Designing a minibinder for a Rhizobium MarR family winged helix-turn-helix transcriptional regulator

Target sequence: MAKKNKDKKKDAKRGKLSASPADIAFEVAQVARQFRTLTSRTLSDVGLYGGQEGVMTALGEEDGLTAGAIASRLGVKPPTITRTITRMEAQGLLTRKGGDDGRQTTVWLTDDGRAKLANVETSSHTVMDAAFRDLDEKQMRKLLELLQQVSDNLETALSAEG

Starting binder: SIADRLEALEARAREAFRRMKDPELRERYVLFAFQLADERVYNLLELVYAADDDDDDDDDDDGVDADDREEARDALNALERDLRALEQ

This is the structural model for those sequences.
Amino acid sequence: MAKKNKDKKKDAKRGKLSASPADIAFEVAQVARQFRTLTSRTLSDVGLYGGQEGVMTALGEEDGLTAGAIASRLGVKPPTITRTITRMEAQGLLTRKGGDDGRQTTVWLTDDGRAKLANVETSSHTVMDAAFRDLDEKQMRKLLELLQQVSDNLETALSAEG
Amino acid sequence: SIADRLEALEARAREAFRRMKDPELRERYVLFAFQLADERVYNLLELVYAADDDDDDDDDDDGVDADDREEARDALNALERDLRALEQ
Repeated sequence: MAKKNKDKKKDAKRGKLSASPADIAFEVAQVARQFRTLTSRTLSDVGLYGGQEGVMTALGEEDGLTAGAIASRLGVKPPTITRTITRMEAQGLLTRKGGDDGRQTTVWLTDDGRAKLANVETSSHTVMDAAFRDLDEKQMRKLLELLQQVSDNLETALSAEG
Repeated sequence: SIADRLEALEARAREAFRRMKDPELRERYVLFAFQLADERVYNLLELVYAADDDDDDDDDDDGVDADDREEARDALNALERDLRALEQ
């Protein structure tokens, strides 16, 4: 009977490898946060803050957005995004157009801002390489399929509640 | 620094979750992990975090004012209170 305790240690080690829904959900939240943190750190080498990266990416996809549209895309409150835009304008990365003639003010990348956008794209590539290092194509495809299944289940649940 | 405090909160939450066996408490730790991953809170903390690293004596601020720093500190304190409540 004392020898069964050593088998119990092996079972405890295997228990550490088991994956409950809570384990997986916790890791999803952790990974999302870690992507943002690593992106911010890789951008610091080119003189950009994490919040500025989001603004540049949004304008890179669609120039001439209002501050409200940028805030909506980034999930931040409008006063916060207005302060970020003001800081970036002072840095020469973007400029505002319109506003005083009854039109909404729009925000546009400058030439310097567009040059910095390439550094944003390089930083994104660096983050992706680090995050998925040592995963092969089969593992990547399986991970994507499983995450899409979870996403589909959540979408169904959200539709049922709303 | 504010960044160090955030990283410490993340490490505490991960270790506590790893050891936690009560299924109900494990779900509450999952909710806390999603609070840490909230993009709106994270973007605010990142702005203050970058400003702290870019310390500047000039009248030109780095785009982060005292109200921004206070808001970030309040958000961090709220996250710490939430984690302490889970640890009880």

All structures and binding effects here are computed, not measured, and may be mistaken.

1. The starting binder is the first working design. Its R14 rests on target F26 and forms a salt bridge with E27, while its E46 hydrogen-bonds to target S40. Binder Y29 and L36 only graze target F26 and R33, respectively. What is the predicted effect of R14Q+Y29F+L36F+E46A? Result: Impaired binding, so the working design stays. The variant cannot be placed reliably on the target. Losing the charged side chains that anchor the first and third helices may be responsible, but no change is tested alone.

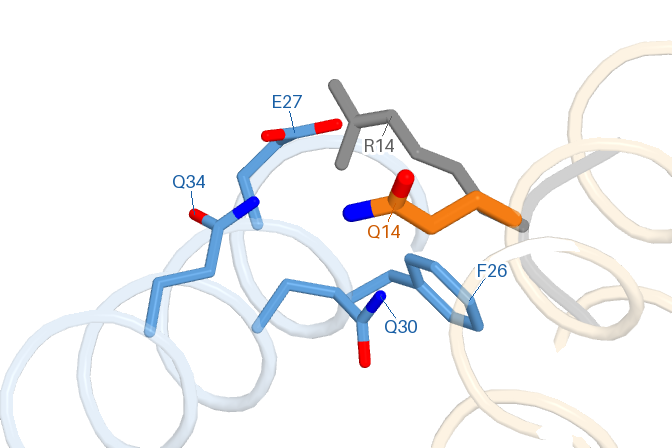
R14Q near target F26, E27 and Q30, with the old side chain gray, the new one orange and target residues blue. These views use one predicted model apiece and draw its polar contacts as dashes; only those that persist from model to model count as bonds in the text.

2. Binder A50, in the third helix, lies against target Y49. Binder D68, in the fourth, forms salt bridges with target R83 and R87. Is A50G+D68A predicted to improve on the working design? Result: Yes, and it becomes the working design. G50 hardly reaches target Y49, A68 settles on target T80, and binder N43 gains a hydrogen bond to the backbone of target L74. Smaller side chains may let the helices seat better, outweighing the lost salt bridges.

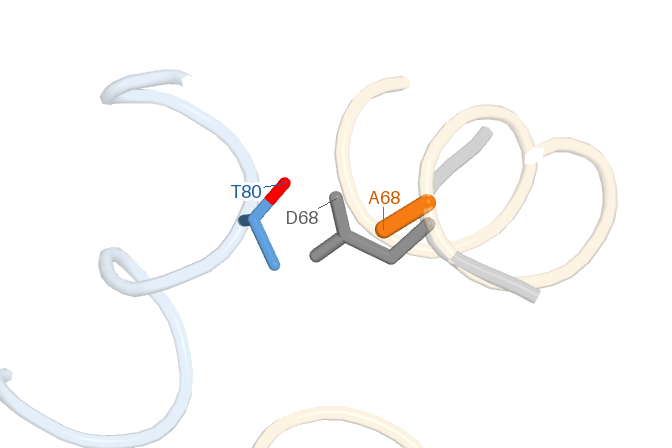
D68A beside target T80, with the old binder laid onto the new pose.

3. In the binder's third helix, E39 pairs with target R36, R40 touches target G75, and N43 bonds to the backbone of target L74. Binder L47 nestles among target G51, V76, T80, I81 and T84. Would E39P+R40E+N43M+L47E be expected to bind less well? Result: No, better, and all four changes carry forward. The pose shifts: M43 takes over the pocket of target G51, V76, I81 and T84, and E47 moves onto target R83 and R87. P39 meets target R36 and V76, while E40 hydrogen-bonds to target T80 and the K77 backbone. Flexible, nonpolar methionine plausibly suits the pocket, and glutamates the basic surroundings.

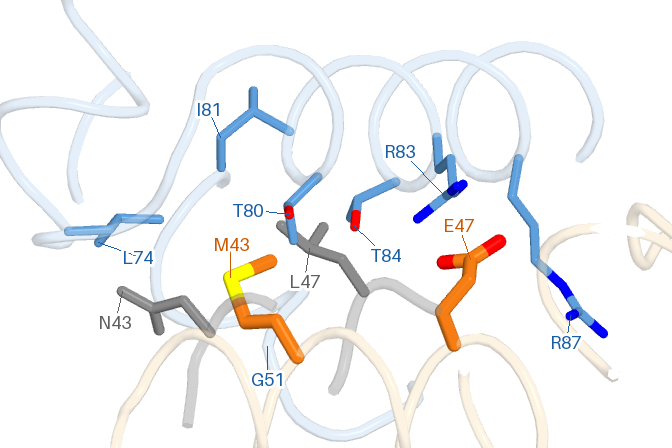
L47E and N43M among target G51, I81, R83, T84 and R87.

4. Binder Y29, in the second helix, brushes target F26, and loop residue D61 has no lasting target contact. How is Y29R+D61S predicted to affect binding? Result: It impairs binding and is dropped. R29 also just brushes target F26, and S61 makes no lasting contact. The contacts do not explain the decline, though added positive charge may be unwelcome on this arginine-rich surface.

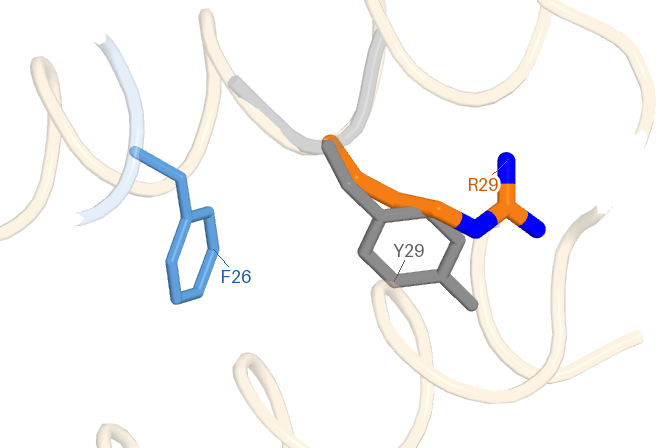
Y29R next to target F26.

5. Binder L44, in the third helix, sits at the fringe of target T80 and R83, while loop residue G63 has no stable partner. Is L44I+G63K a predicted improvement? Result: No, it is roughly equal, and the working design stays. I44 remains peripheral and K63 finds no partner, which may explain the tolerance. Binder E47 gains a hydrogen bond to target T84, while binder E46 loses one to the target G50 backbone.

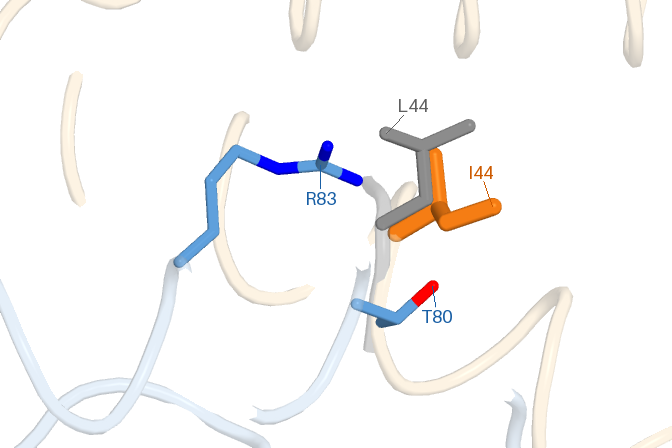
L44I near target T80 and R83.

6. Binder M43 fills the pocket around target V76 and I81, and binder A68 now lies on target R83. Would M43R+A68D be expected to bind less well? Result: Yes, far less well, so it is dropped. R43 gives up the pocket contacts for target T80, and D68 holds no lasting contact. A charged group is probably a poor fit for this largely nonpolar site, although restoring aspartate at binder position 68 may share the blame.

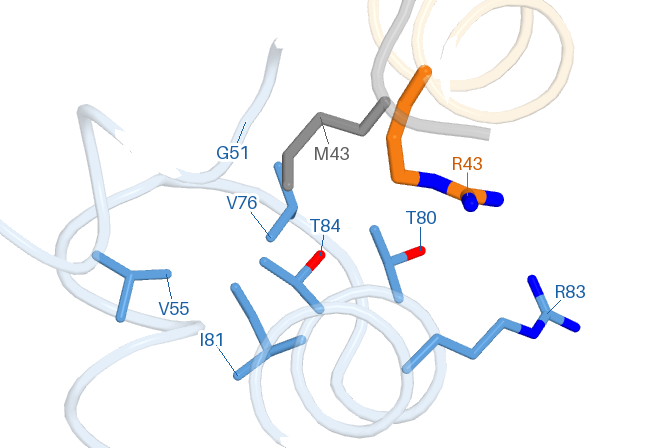
M43R with target G51, V76, T80, I81 and T84.

7. Binder L36, in the second helix, skims target Q30 and R33. Binder E46 hydrogen-bonds to target S40 and the G50 backbone. What binding outcome is predicted for L36I+E46G? Result: Essentially unchanged binding, and neither change is kept. I36 leans on target R33, and the G46 backbone bonds to target R87. These gains may offset the lost glutamate bonds, which appear replaceable.

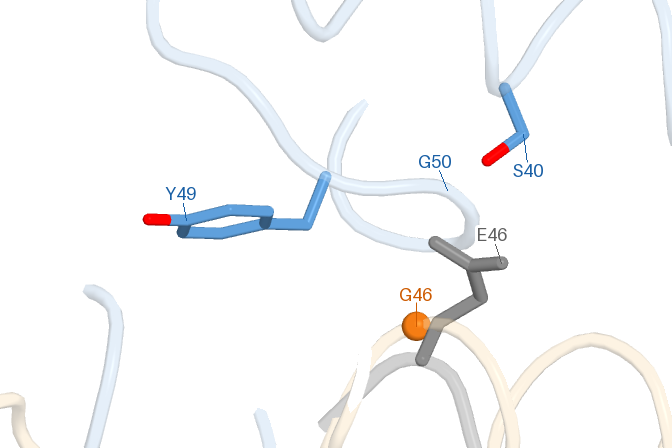
E46G near target S40, Y49 and G50.

8. Binder E10, in the first helix, hydrogen-bonds to target Q30 and lies along R33. In the binder's second helix, R26 pairs with target D23, and A33 fits against target F26 and Q30. Binder loop residue A51 touches target Y49. Is E10W+R26P+A33V+A51G predicted to be an improvement? Result: No, it is a large step backward and is discarded. W10 spreads across target F26, Q30 and R33, and V33 meets target F26 and A29, but P26 and G51 scarcely reach the target. The added bulk seems not to repay the lost polar bonds, and proline may also strain the helix.

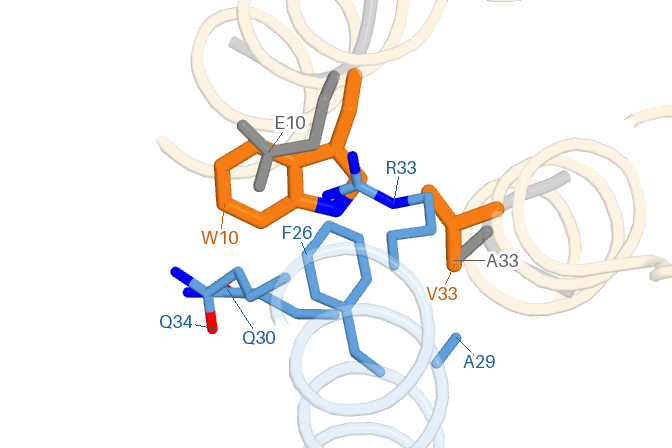
E10W and A33V against target F26, A29, Q30 and R33.

9. Binder R26 forms a salt bridge with target D23, while loop residue G63 has no regular contact. Would R26Y+G63P be expected to bind less well? Result: Yes, much less well, and the working design stays. Y26 rests on target A22 but cannot supply the charge pair. P63 gains no contact, and binder E47 no longer lies against target R87. Both the missing salt bridge and a stiffer loop could contribute.

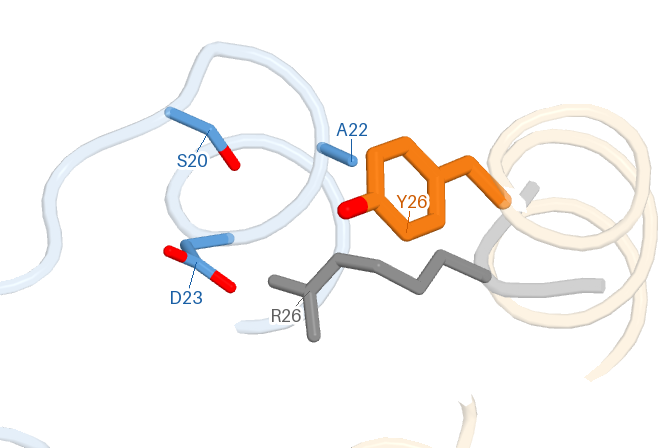
R26Y near target S20, A22 and D23.

10. Binder A37, at the end of the second helix, tucks against target A29 and R33, and its backbone bonds to target R36. Binder loop residue D38 lightly touches that same R36. What is the predicted effect of A37K+D38W? Result: Severely impaired binding, so both changes are dropped. No dependable pose emerges. Large side chains probably crowd this close approach, and lysine would put positive charge beside the target's arginines.

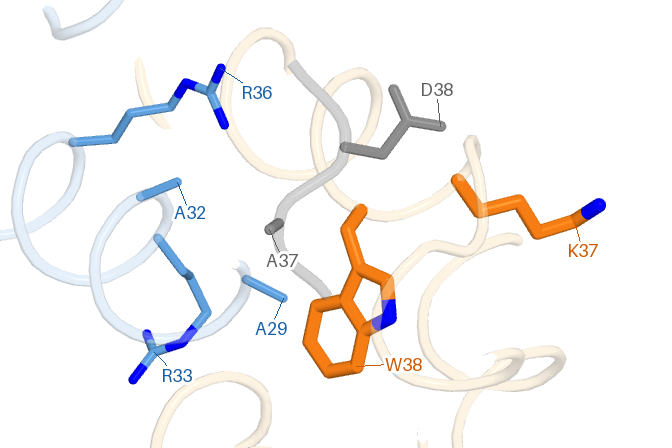
A37K and D38W by target A29, R33 and R36, with the variant laid onto the earlier design's pose.

11. Binder Y42, in the third helix, lies on target R36 and G50 and hydrogen-bonds to the target G51 backbone. Binder E47 contacts target R83 and R87. Does Y42F+E47K improve predicted binding? Result: No, it is a step backward and is not kept. F42 still fits against the target but lacks the hydroxyl for that bond, and K47 loses its hold. Repulsion from the target arginines is a likely contributor.

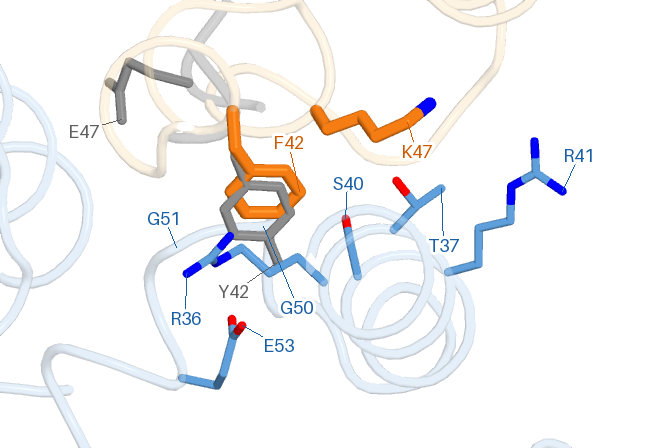
Y42F and E47K, with target R36, S40, G50 and G51.

12. Binder A3, in the first helix, has no persistent contact, while binder Y42 touches target R36 and G50 and bonds to the G51 backbone. Would A3K+Y42W be expected to bind less well? Result: No, about as well, and the working design stays. K3 also lacks a partner. W42 covers target R36, G50 and G51 and hydrogen-bonds to target S40, suggesting that either aromatic hydrogen-bond donor can serve here.

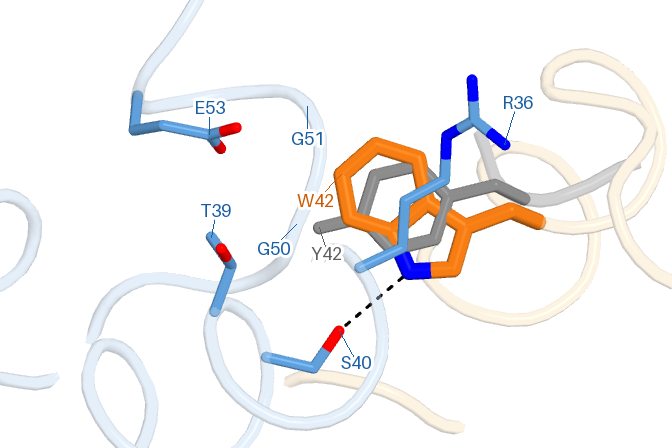
Y42W among target R36, S40, G50 and G51.

13. Binder A37 sits against target A29 and R33, with binder D38 at the edge of target R36. Binder E47 lies on target R83 and R87, and binder G50 grazes target Y49. What is predicted for A37G+D38N+E47M+G50P? Result: Impaired binding, so the variant is dropped. G37 keeps its backbone bond to target R36 but loses the snug fit, and N38 has no lasting contact. M47 lies on target R83 and retains the backbone bond to R87. P50 touches target Y49, which binder A51 no longer does. The missing alanine methyl and a proline in the helix are both plausible costs.

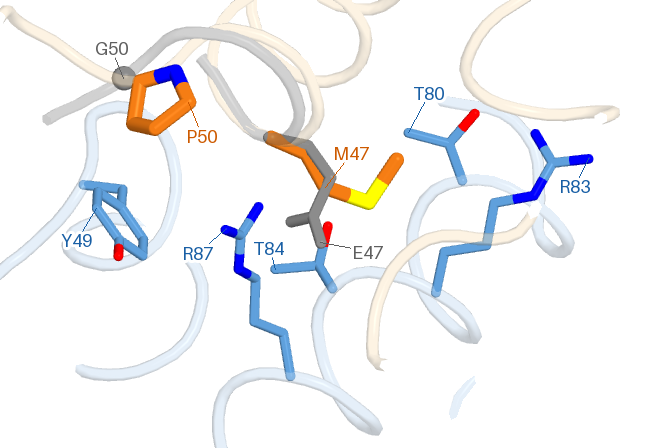
E47M and G50P near target Y49, R83 and R87.

14. Binder E7, in the first helix, forms a salt bridge with target R41. Binder E47 rests on target R83 and R87, its backbone bonded to the latter. Is E7D+E47L a predicted improvement? Result: Yes, and it becomes the working design. The shorter D7 pairs with target R33 instead, and binder R14 gains contact with target Q30. L47 preserves the glutamate's contacts, so negative charge appears unnecessary there. Leucine may suit the arginines' hydrocarbon stems, though its share of the gain is unknown.

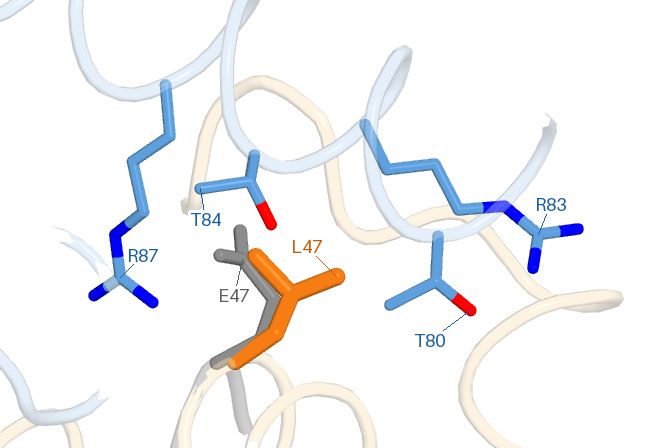
E47L beside target T80, R83, T84 and R87.

15. Binder D7 and E10 both form salt bridges with target R33, and binder R26 with target D23. Binder E46 bonds to target S40 and the G50 backbone. Would D7S+E10D+R26A+E46S be expected to bind less well? Result: Yes, less well, and the working design stays. D10 keeps its salt bridge and hydrogen-bonds to target Q30, but S7 and A26 make only glancing contacts. S46 touches target G50 without the former bonds. The lost charge pairs probably account for some of the decline.

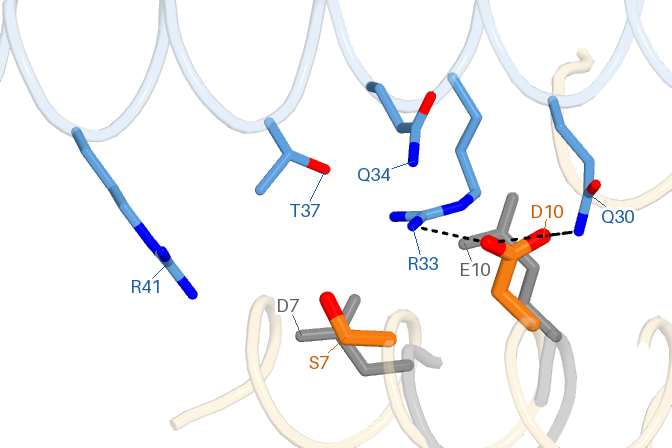
E10D and D7S near target Q30, R33, T37 and R41.

The best design is variant 14, which carries E7D+E39P+R40E+N43M+A50G+D68A relative to the start and is predicted to bind far better.

Final binder: SIADRLDALEARAREAFRRMKDPELRERYVLFAFQLADPEVYMLLELVYGADDDDDDDDDDDGVDADAREEARDALNALERDLRALEQ

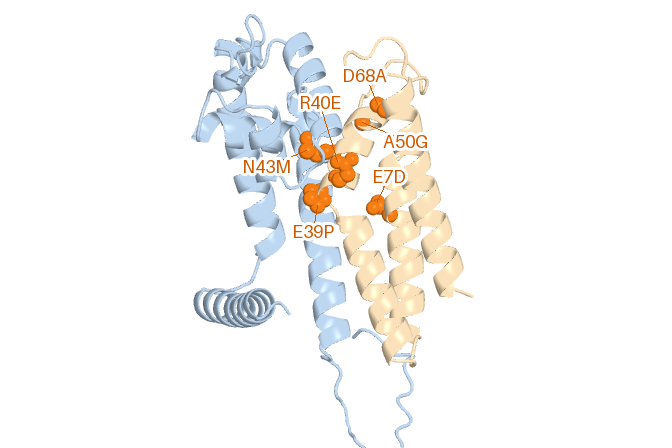
The final complex, with the target pale blue, the binder pale orange and side chains that differ from the start as orange spheres.

Although every change was tested in combination, the predictions favor a binder that grips two regions. Along the target helix spanning A22 to R36, they favor nonpolar binder F17, V30 and F34, with small alanines at binder positions 33 and 37. Complementary charges flank this patch: acidic binder residues 7 and 10 face target R33, binder R14 faces target E27, and binder R26 faces target D23.

In the second region, they favor binder M43 in the pocket around target V76 and I81, and an aromatic hydrogen-bond donor at binder position 42. Binder E40 bonds near target K77 and T80, binder L47 and A68 rest on target R83, and binder D61 and E71 pair with target R87 and R83, respectively. The predictions argue against positive charge at binder positions 43 and 47, bulk at 37 and 38, and replacing binder R26, whose loss always accompanied a poorer outcome.